# A nanobody interface on a saposin B-type domain

The surface covered by the nanobody comprised two helical stretches and the short loop between them, where a patch of nonpolar side chains lay among mostly acidic neighbours. It belonged to a saposin B-type domain-containing protein from Diabrotica. Every structure and binding outcome described here was computed rather than measured.

Target sequence: MGLTVFAKRTTEPEPTDEPEPEPEFDCDNCIIFTTVFKDLVEDGIPLDEIERKADTLCAVLPDYSIEYCEHNLLPKVDIIYDQLQDHTPEEVCENLELC

Starting nanobody: EVQLVESGGGLVQPGGSLRLSCAASGFKSVIKYMSWVRQAPGKGLEWIGRINDDGNTNYNPSLKSLVTISRDNSKNTLYLQMNSLRAEDTATYYCARDLGGYYDGSGGYVAAFFYWGQGTTVTVSS

This is the structural model for those sequences.
Amino acid sequence: MGLTVFAKRTTEPEPTDEPEPEPEFDCDNCIIFTTVFKDLVEDGIPLDEIERKADTLCAVLPDYSIEYCEHNLLPKVDIIYDQLQDHTPEEVCENLELC
Amino acid sequence: EVQLVESGGGLVQPGGSLRLSCAASGFKSVIKYMSWVRQAPGKGLEWIGRINDDGNTNYNPSLKSLVTISRDNSKNTLYLQMNSLRAEDTATYYCARDLGGYYDGSGGYVAAFFYWGQGTTVTVSS
């Protein structure tokens, strides 16, 4: 039983025309996203590099929440980056009205 | 500039052991998660395991008895010890900055690898 690795930044699935149930994107998913984001900020990775690989940030979330992340959080990466300079992930998620 | 460099690959006989290294540079702090992955010729990526900044590890269950991952935070270096090597362990081995991952319900490890090394090749042959 080998485990298969999925590196979502290089192999994105084709869009489907079948509607999917919309999962809730809750406070916990927002905290996961912003915590990973803050780790990159603390690693010293600049905004322009984070923007180039931003879809990788959503890949940390369960499959059901990735579409919300890509459509609602990735467009705000620059704003979130700025807030993470002096706010906790929880505070950022409160500002985004997800917590 | 961020860089991950794997080393220690080479030719080894079946039943042998090998230790791979991954030197990380360009990070301001201790890296939270690092993973080892491998790719056999003509095959997909196979996750080996990960280690966090506290030294806690998670392993691919099929490889758990054969591998040990460790790190030296003072050198920002990751290690993969492999024992009892077989021909099917022939692959290019990569280290990656892992943002975190989870097991899906289909038996895969879903991970976000932000940076990759260039890989080091291990050939297991008589």

Residues were numbered sequentially along each chain, without an antibody numbering scheme. The binder's CDR3 lay across target residues Val36, Leu40, Ile45 and Thr56, and its Arg97 formed a salt bridge with target Asp43. CDR1 met the target at Asp39, Asp43 and Gly44. Each mutant of the binder was compared with its parent, the best design up to that point.

## CDR3 and the helical face

The first mutant was F27S+D104N+F114E. Binder Phe27 had rested on target Asp43, while Asp104 had no stable contact. Binder Phe114 had sat among target Leu40, Ile45, Ile50, Lys53 and Thr56, with a backbone hydrogen bond to Lys53. The combination amounted to a large downgrade in predicted binding, and no reliable pose emerged. A charge in a largely nonpolar pocket was a plausible cause, although this mutant did not separate the edits.

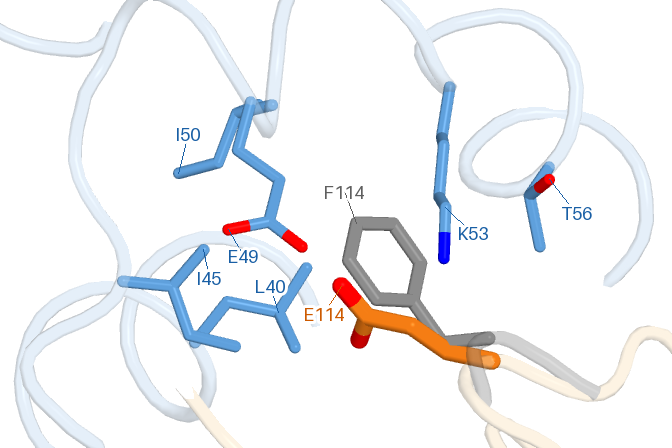
F114E laid onto the parent's pose, with the old side chain gray, the new one orange, and target residues including Leu40, Ile45 and Lys53 blue. These views use one predicted model apiece and draw its polar contacts as dashes; the text follows the consensus of the predictions, so the two can differ.

A112M lengthened a side chain that had rested on target Ala59. With this edit, the binder was predicted to bind less readily. The mutant could not be placed with confidence, perhaps because so close an approach to the helix left little room for methionine.

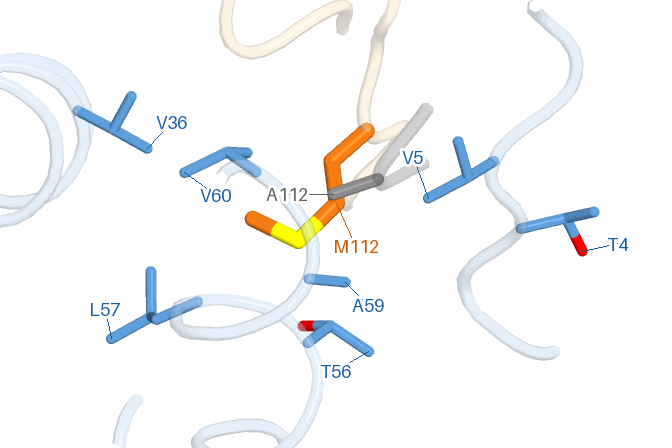
A112M with target residues including Thr56, Ala59 and Val60.

F27G+L99P+Y109R altered Phe27, which lay against target Asp43; Leu99, which contacted target Val36, Leu40, Thr56 and Leu57; and Tyr109, which grazed target Phe6. In this mutant, binding was expected to decrease sharply relative to the parent. Its contacts were uncertain. Glycine and proline could each have removed packing and disturbed a loop, but no single edit could be blamed.

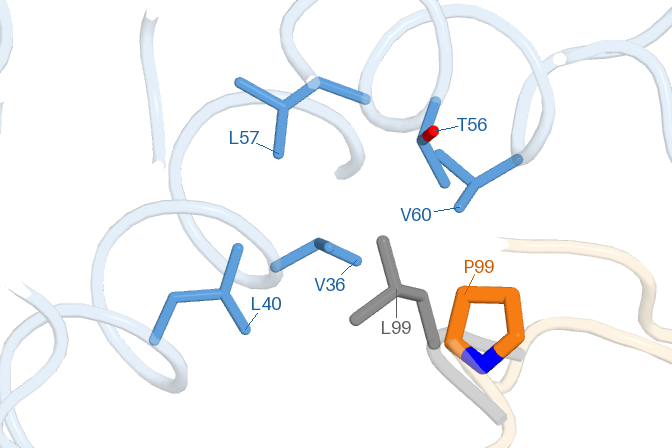
L99P laid onto the parent's pose, with target Val36, Leu40, Thr56, Leu57 and Val60.

L99T changed only the leucine that lay on the target's Val36 and Leu40 patch. According to the prediction, it made the binder far worse at holding the target. No dependable pose was found. Threonine, being shorter and more polar, probably covered this nonpolar surface poorly.

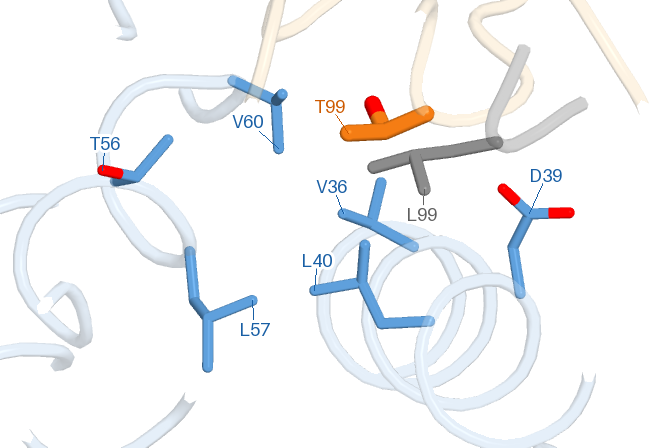
L99T with target residues including Val36, Leu40 and Thr56.

Y102R+A112R+F114N replaced Tyr102, which brushed target Lys8, Ala112 beside target Ala59, and Phe114 in its pocket. As a result of these edits, much of the predicted affinity was lost. The model gave no trustworthy arrangement of the complex. Crowding at position 112 and loss of the ring at 114 may both have contributed.

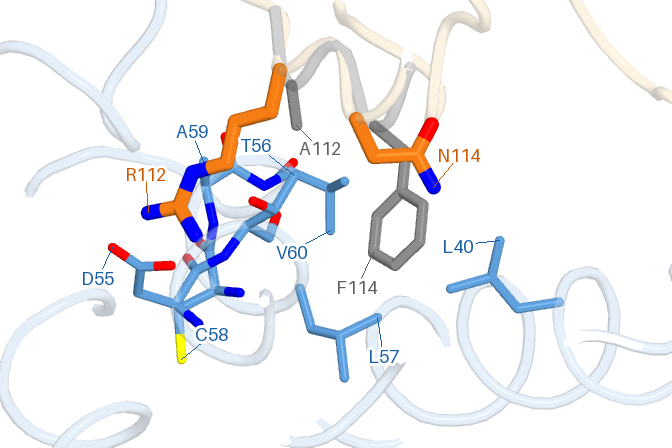
A112R+F114N laid onto the parent's pose, with target residues including Leu40, Thr56 and Ala59.

A111M enlarged an alanine that only skimmed target Phe6. When modelled, it appeared to leave binding essentially unaffected, and it was not retained. The pose shifted and the methionine found no lasting partner, suggesting that this side chain lay outside the main interface.

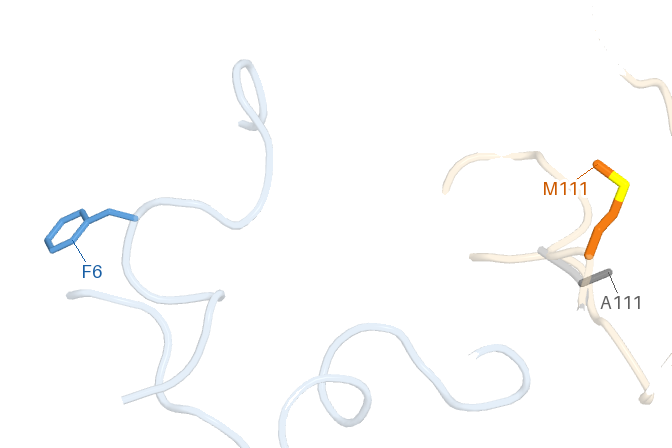
A111M with target Phe6.

F114Y added a hydroxyl to the ring held among target Leu40, Ile45, Ile50, Lys53 and Thr56. The edit was best read as a large downgrade to computed binding. No convincing pose remained. The pocket may have offered the hydroxyl neither space nor a hydrogen-bond partner.

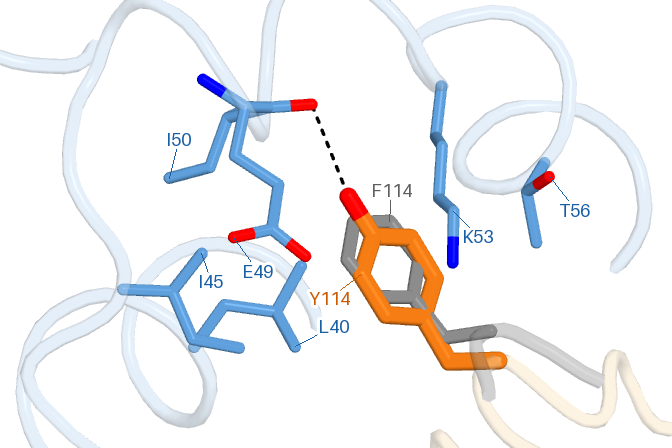
F114Y with target residues including Leu40, Ile45, Ile50 and Lys53.

## The acidic rim and the adjoining patch

S29H replaced a CDR1 serine in faint contact with target Glu42 and Asp43. Carrying this edit, the binder was predicted to bind much as before, and the parent was kept. His29 lay against both acids and hydrogen-bonded to the Glu42 backbone. However, binder Phe27 lost its packing on target Asp43, binder Lys28 its backbone hydrogen bond to that residue, and binder Lys32 its contact with target Asp39. Gains and losses seemed to cancel.

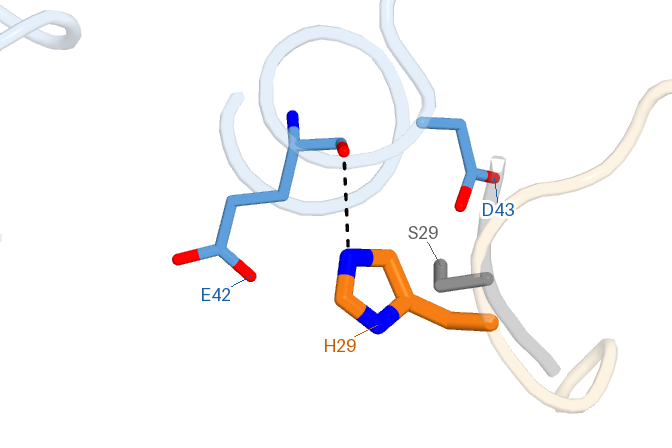
S29H with target Glu42 and Asp43.

L99F put an aromatic ring where leucine had met target Val36, Leu40, Thr56 and Leu57. Once this edit was made, binding was expected to decrease relative to the parent. The binder's placement became uncertain. Since phenylalanine is also nonpolar, the patch probably selected for size and shape as well.

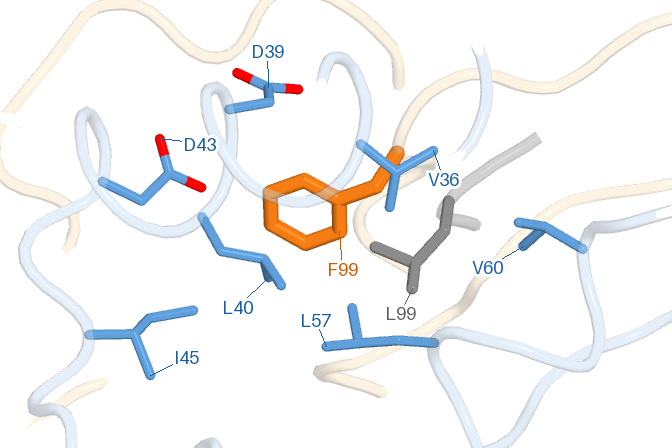
L99F with target residues including Val36, Leu40 and Leu57.

Y115V removed a tyrosine that lay on target Ile45 and Glu49 and hydrogen-bonded to the latter. According to the prediction, it made the binder better at holding the target, and this mutant became the parent. Val115 only grazed target Lys53, binder Val2 gained a contact with target Ile45, and binder Leu99 lost its contact with target Leu57. The smaller residue may have let the binder's N terminus approach, although the contacts did not clearly explain the gain.

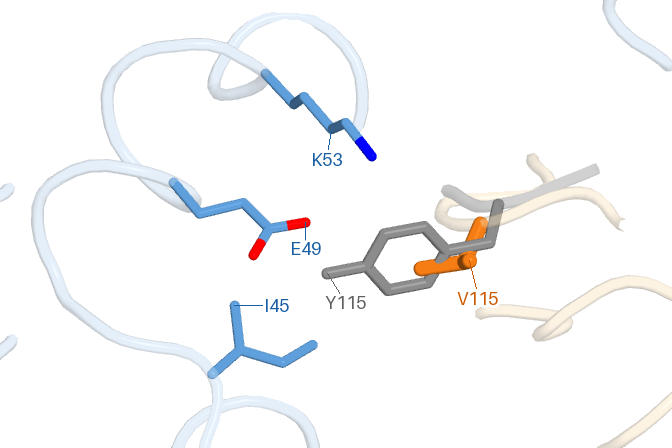
Y115V with target Ile45, Glu49 and Lys53.

S29E replaced a serine that, in the new parent, hydrogen-bonded to the backbone of target Glu42. As a result of the edit, predicted affinity was neither appreciably gained nor lost, and the parent stayed unchanged. Glu29 rested against Glu42 without the hydrogen bond. Exposure to solvent may have softened the repulsion between the two acids.

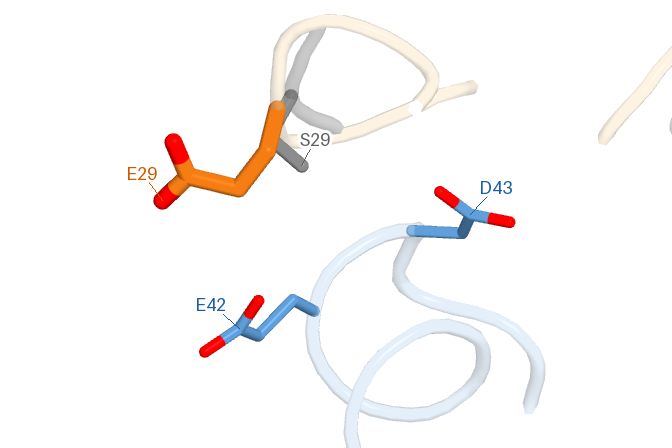
S29E with target Glu42 and Asp43.

## The nonpolar pocket and the surroundings of target Asp43

F114E, this time alone, replaced the ring enclosed by target Leu40, Ile45, Ile50, Lys53 and Thr56. In the model, it appeared to impair binding severely. No reliable pose was obtained. The edit was thus damaging by itself, probably because it gave up nonpolar packing and would have required a carboxylate to shed its water.

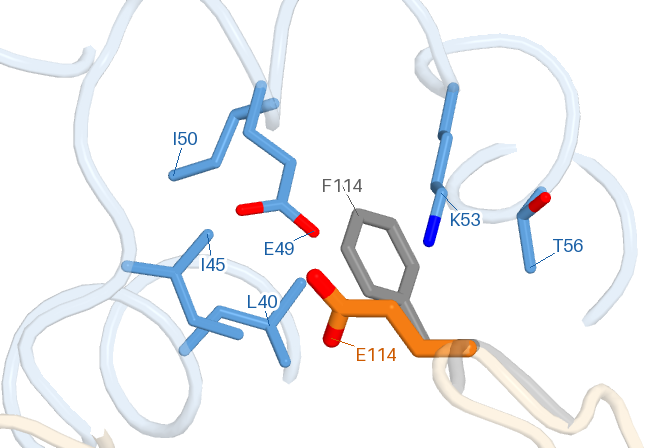
F114E laid onto the parent's pose, with target residues including Leu40, Ile45 and Ile50.

I31P changed a CDR1 residue that lightly touched target Asp43. It counted as an upgrade to predicted binding and was carried forward alongside Y115V. Pro31 touched Asp43 just as lightly, so the contacts offered no explanation. Proline restricts the backbone and may have steadied CDR1 in a suitable shape.

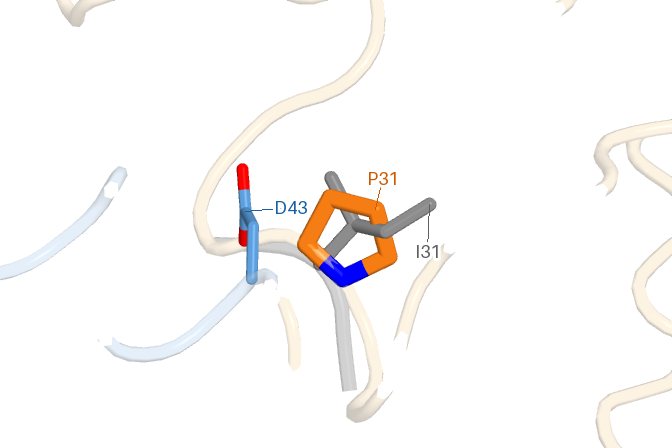
I31P with target Asp43.

L99V shortened the leucine, which in this parent reached target Val36, Leu40, Thr56 and Val60. With valine there, the binder was predicted to bind less readily. Val99 kept its contacts with Val36 and Leu40 but lost Thr56 and Val60, suggesting that leucine's length was needed to span both helices.

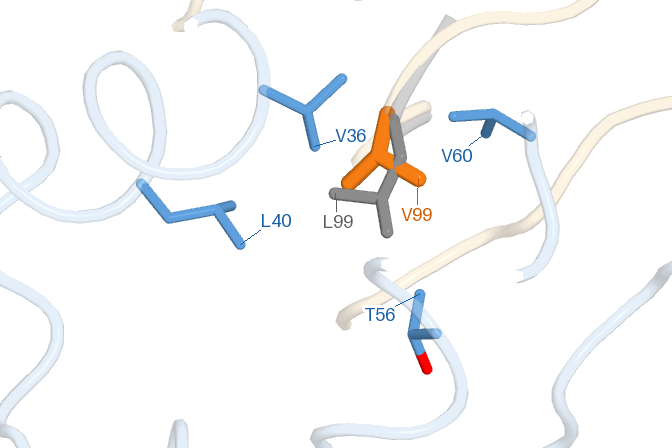
L99V, with the parent laid onto the mutant's pose, beside target Val36, Leu40, Thr56 and Val60.

F27R introduced a positive charge where phenylalanine had rested on target Asp43. For this mutant, binding was expected to fall far below that of the parent. It could not be positioned reliably, despite the complementary charge. Binder Arg97 had already paired with Asp43, and the ring may have been needed to support the shape of CDR1.

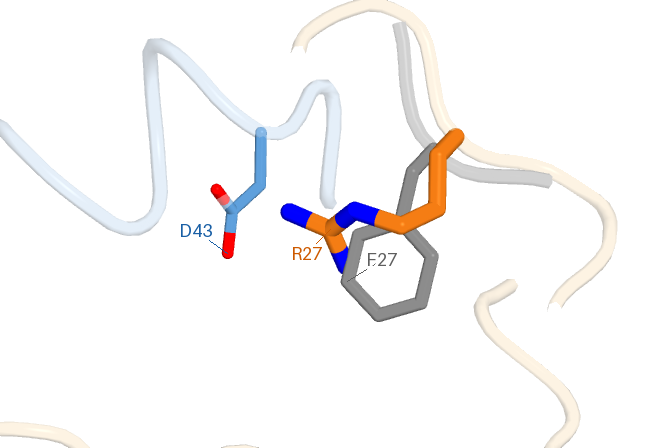
F27R laid onto the parent's pose, with target Asp43.

S29E+V110D+V115Y altered Ser29, which hydrogen-bonded to the backbone of target Glu42; Val110, which had no stable contact; and Val115, which brushed target Glu49 and Lys53. According to the prediction, the combination made the binder better at holding the target, and it was retained. The pose shifted, Glu29 lay on target Glu42, and Asp110 had no steady partner. Tyr115 recovered its packing on target Ile45 and Glu49 and its hydrogen bond to Glu49, while binder Val2 left Ile45. Since S29E alone had been neutral and valine had earlier outperformed tyrosine, the gain may have come from Asp110 or from the edits acting together in the presence of Pro31.

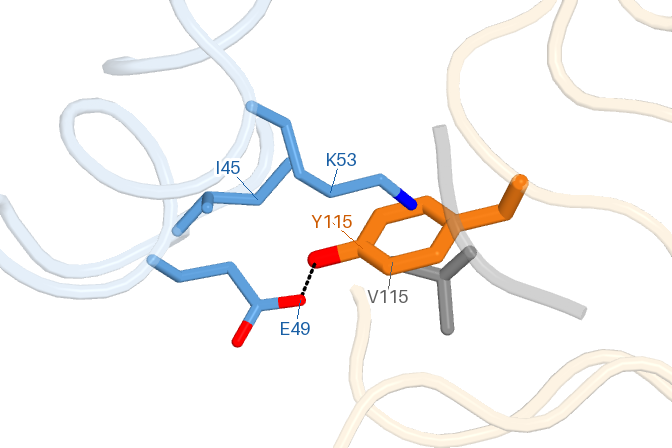
V115Y with target Ile45, Glu49 and Lys53.

## The interface as a whole

This last mutant was the best design overall. With position 115 back to tyrosine, it differed from the start by S29E+I31P+V110D. Its predicted binding was far better than that of the starting nanobody, although the modelled interface was only moderately confident.

Final nanobody: EVQLVESGGGLVQPGGSLRLSCAASGFKEVPKYMSWVRQAPGKGLEWIGRINDDGNTNYNPSLKSLVTISRDNSKNTLYLQMNSLRAEDTATYYCARDLGGYYDGSGGYDAAFFYWGQGTTVTVSS

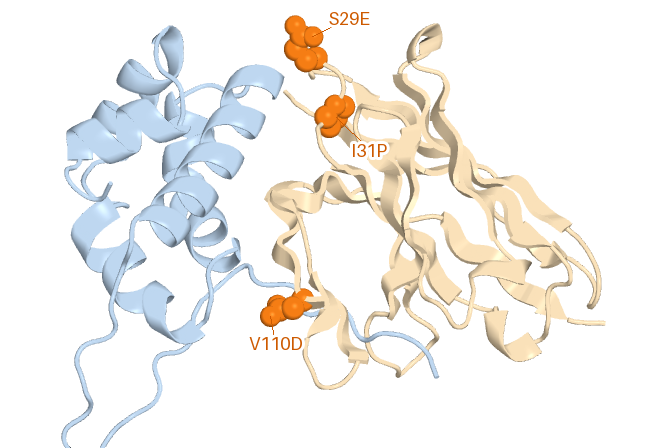
The final complex, with the target pale blue, the binder pale orange, and the side chains that differ from the start as orange spheres.

The predictions favored a closely fitted nonpolar centre in the binder's CDR3. At position 99 they preferred leucine, which bridged the target's helices, over shorter, polar or aromatic side chains. At 114 they preferred phenylalanine against target Leu40, Ile45, Lys53 and Thr56, with even tyrosine strongly disfavored. At 112 they favored a small alanine facing target Ala59 over a long side chain.

At the rim, the favored design surrounded target Asp43 with the binder's Phe27 ring, Lys28 backbone and Arg97 salt bridge, and kept binder Lys32 against target Asp39. Proline was preferred to isoleucine at binder position 31, whereas 29 and 111 tolerated the edits tried. Valine and tyrosine each appeared at 115 in an improved design, and Asp110 was supported only in combination. The changes to avoid, by these predictions, were added polarity or altered size in the nonpolar centre, and trading Phe27 for arginine merely because the target was acidic.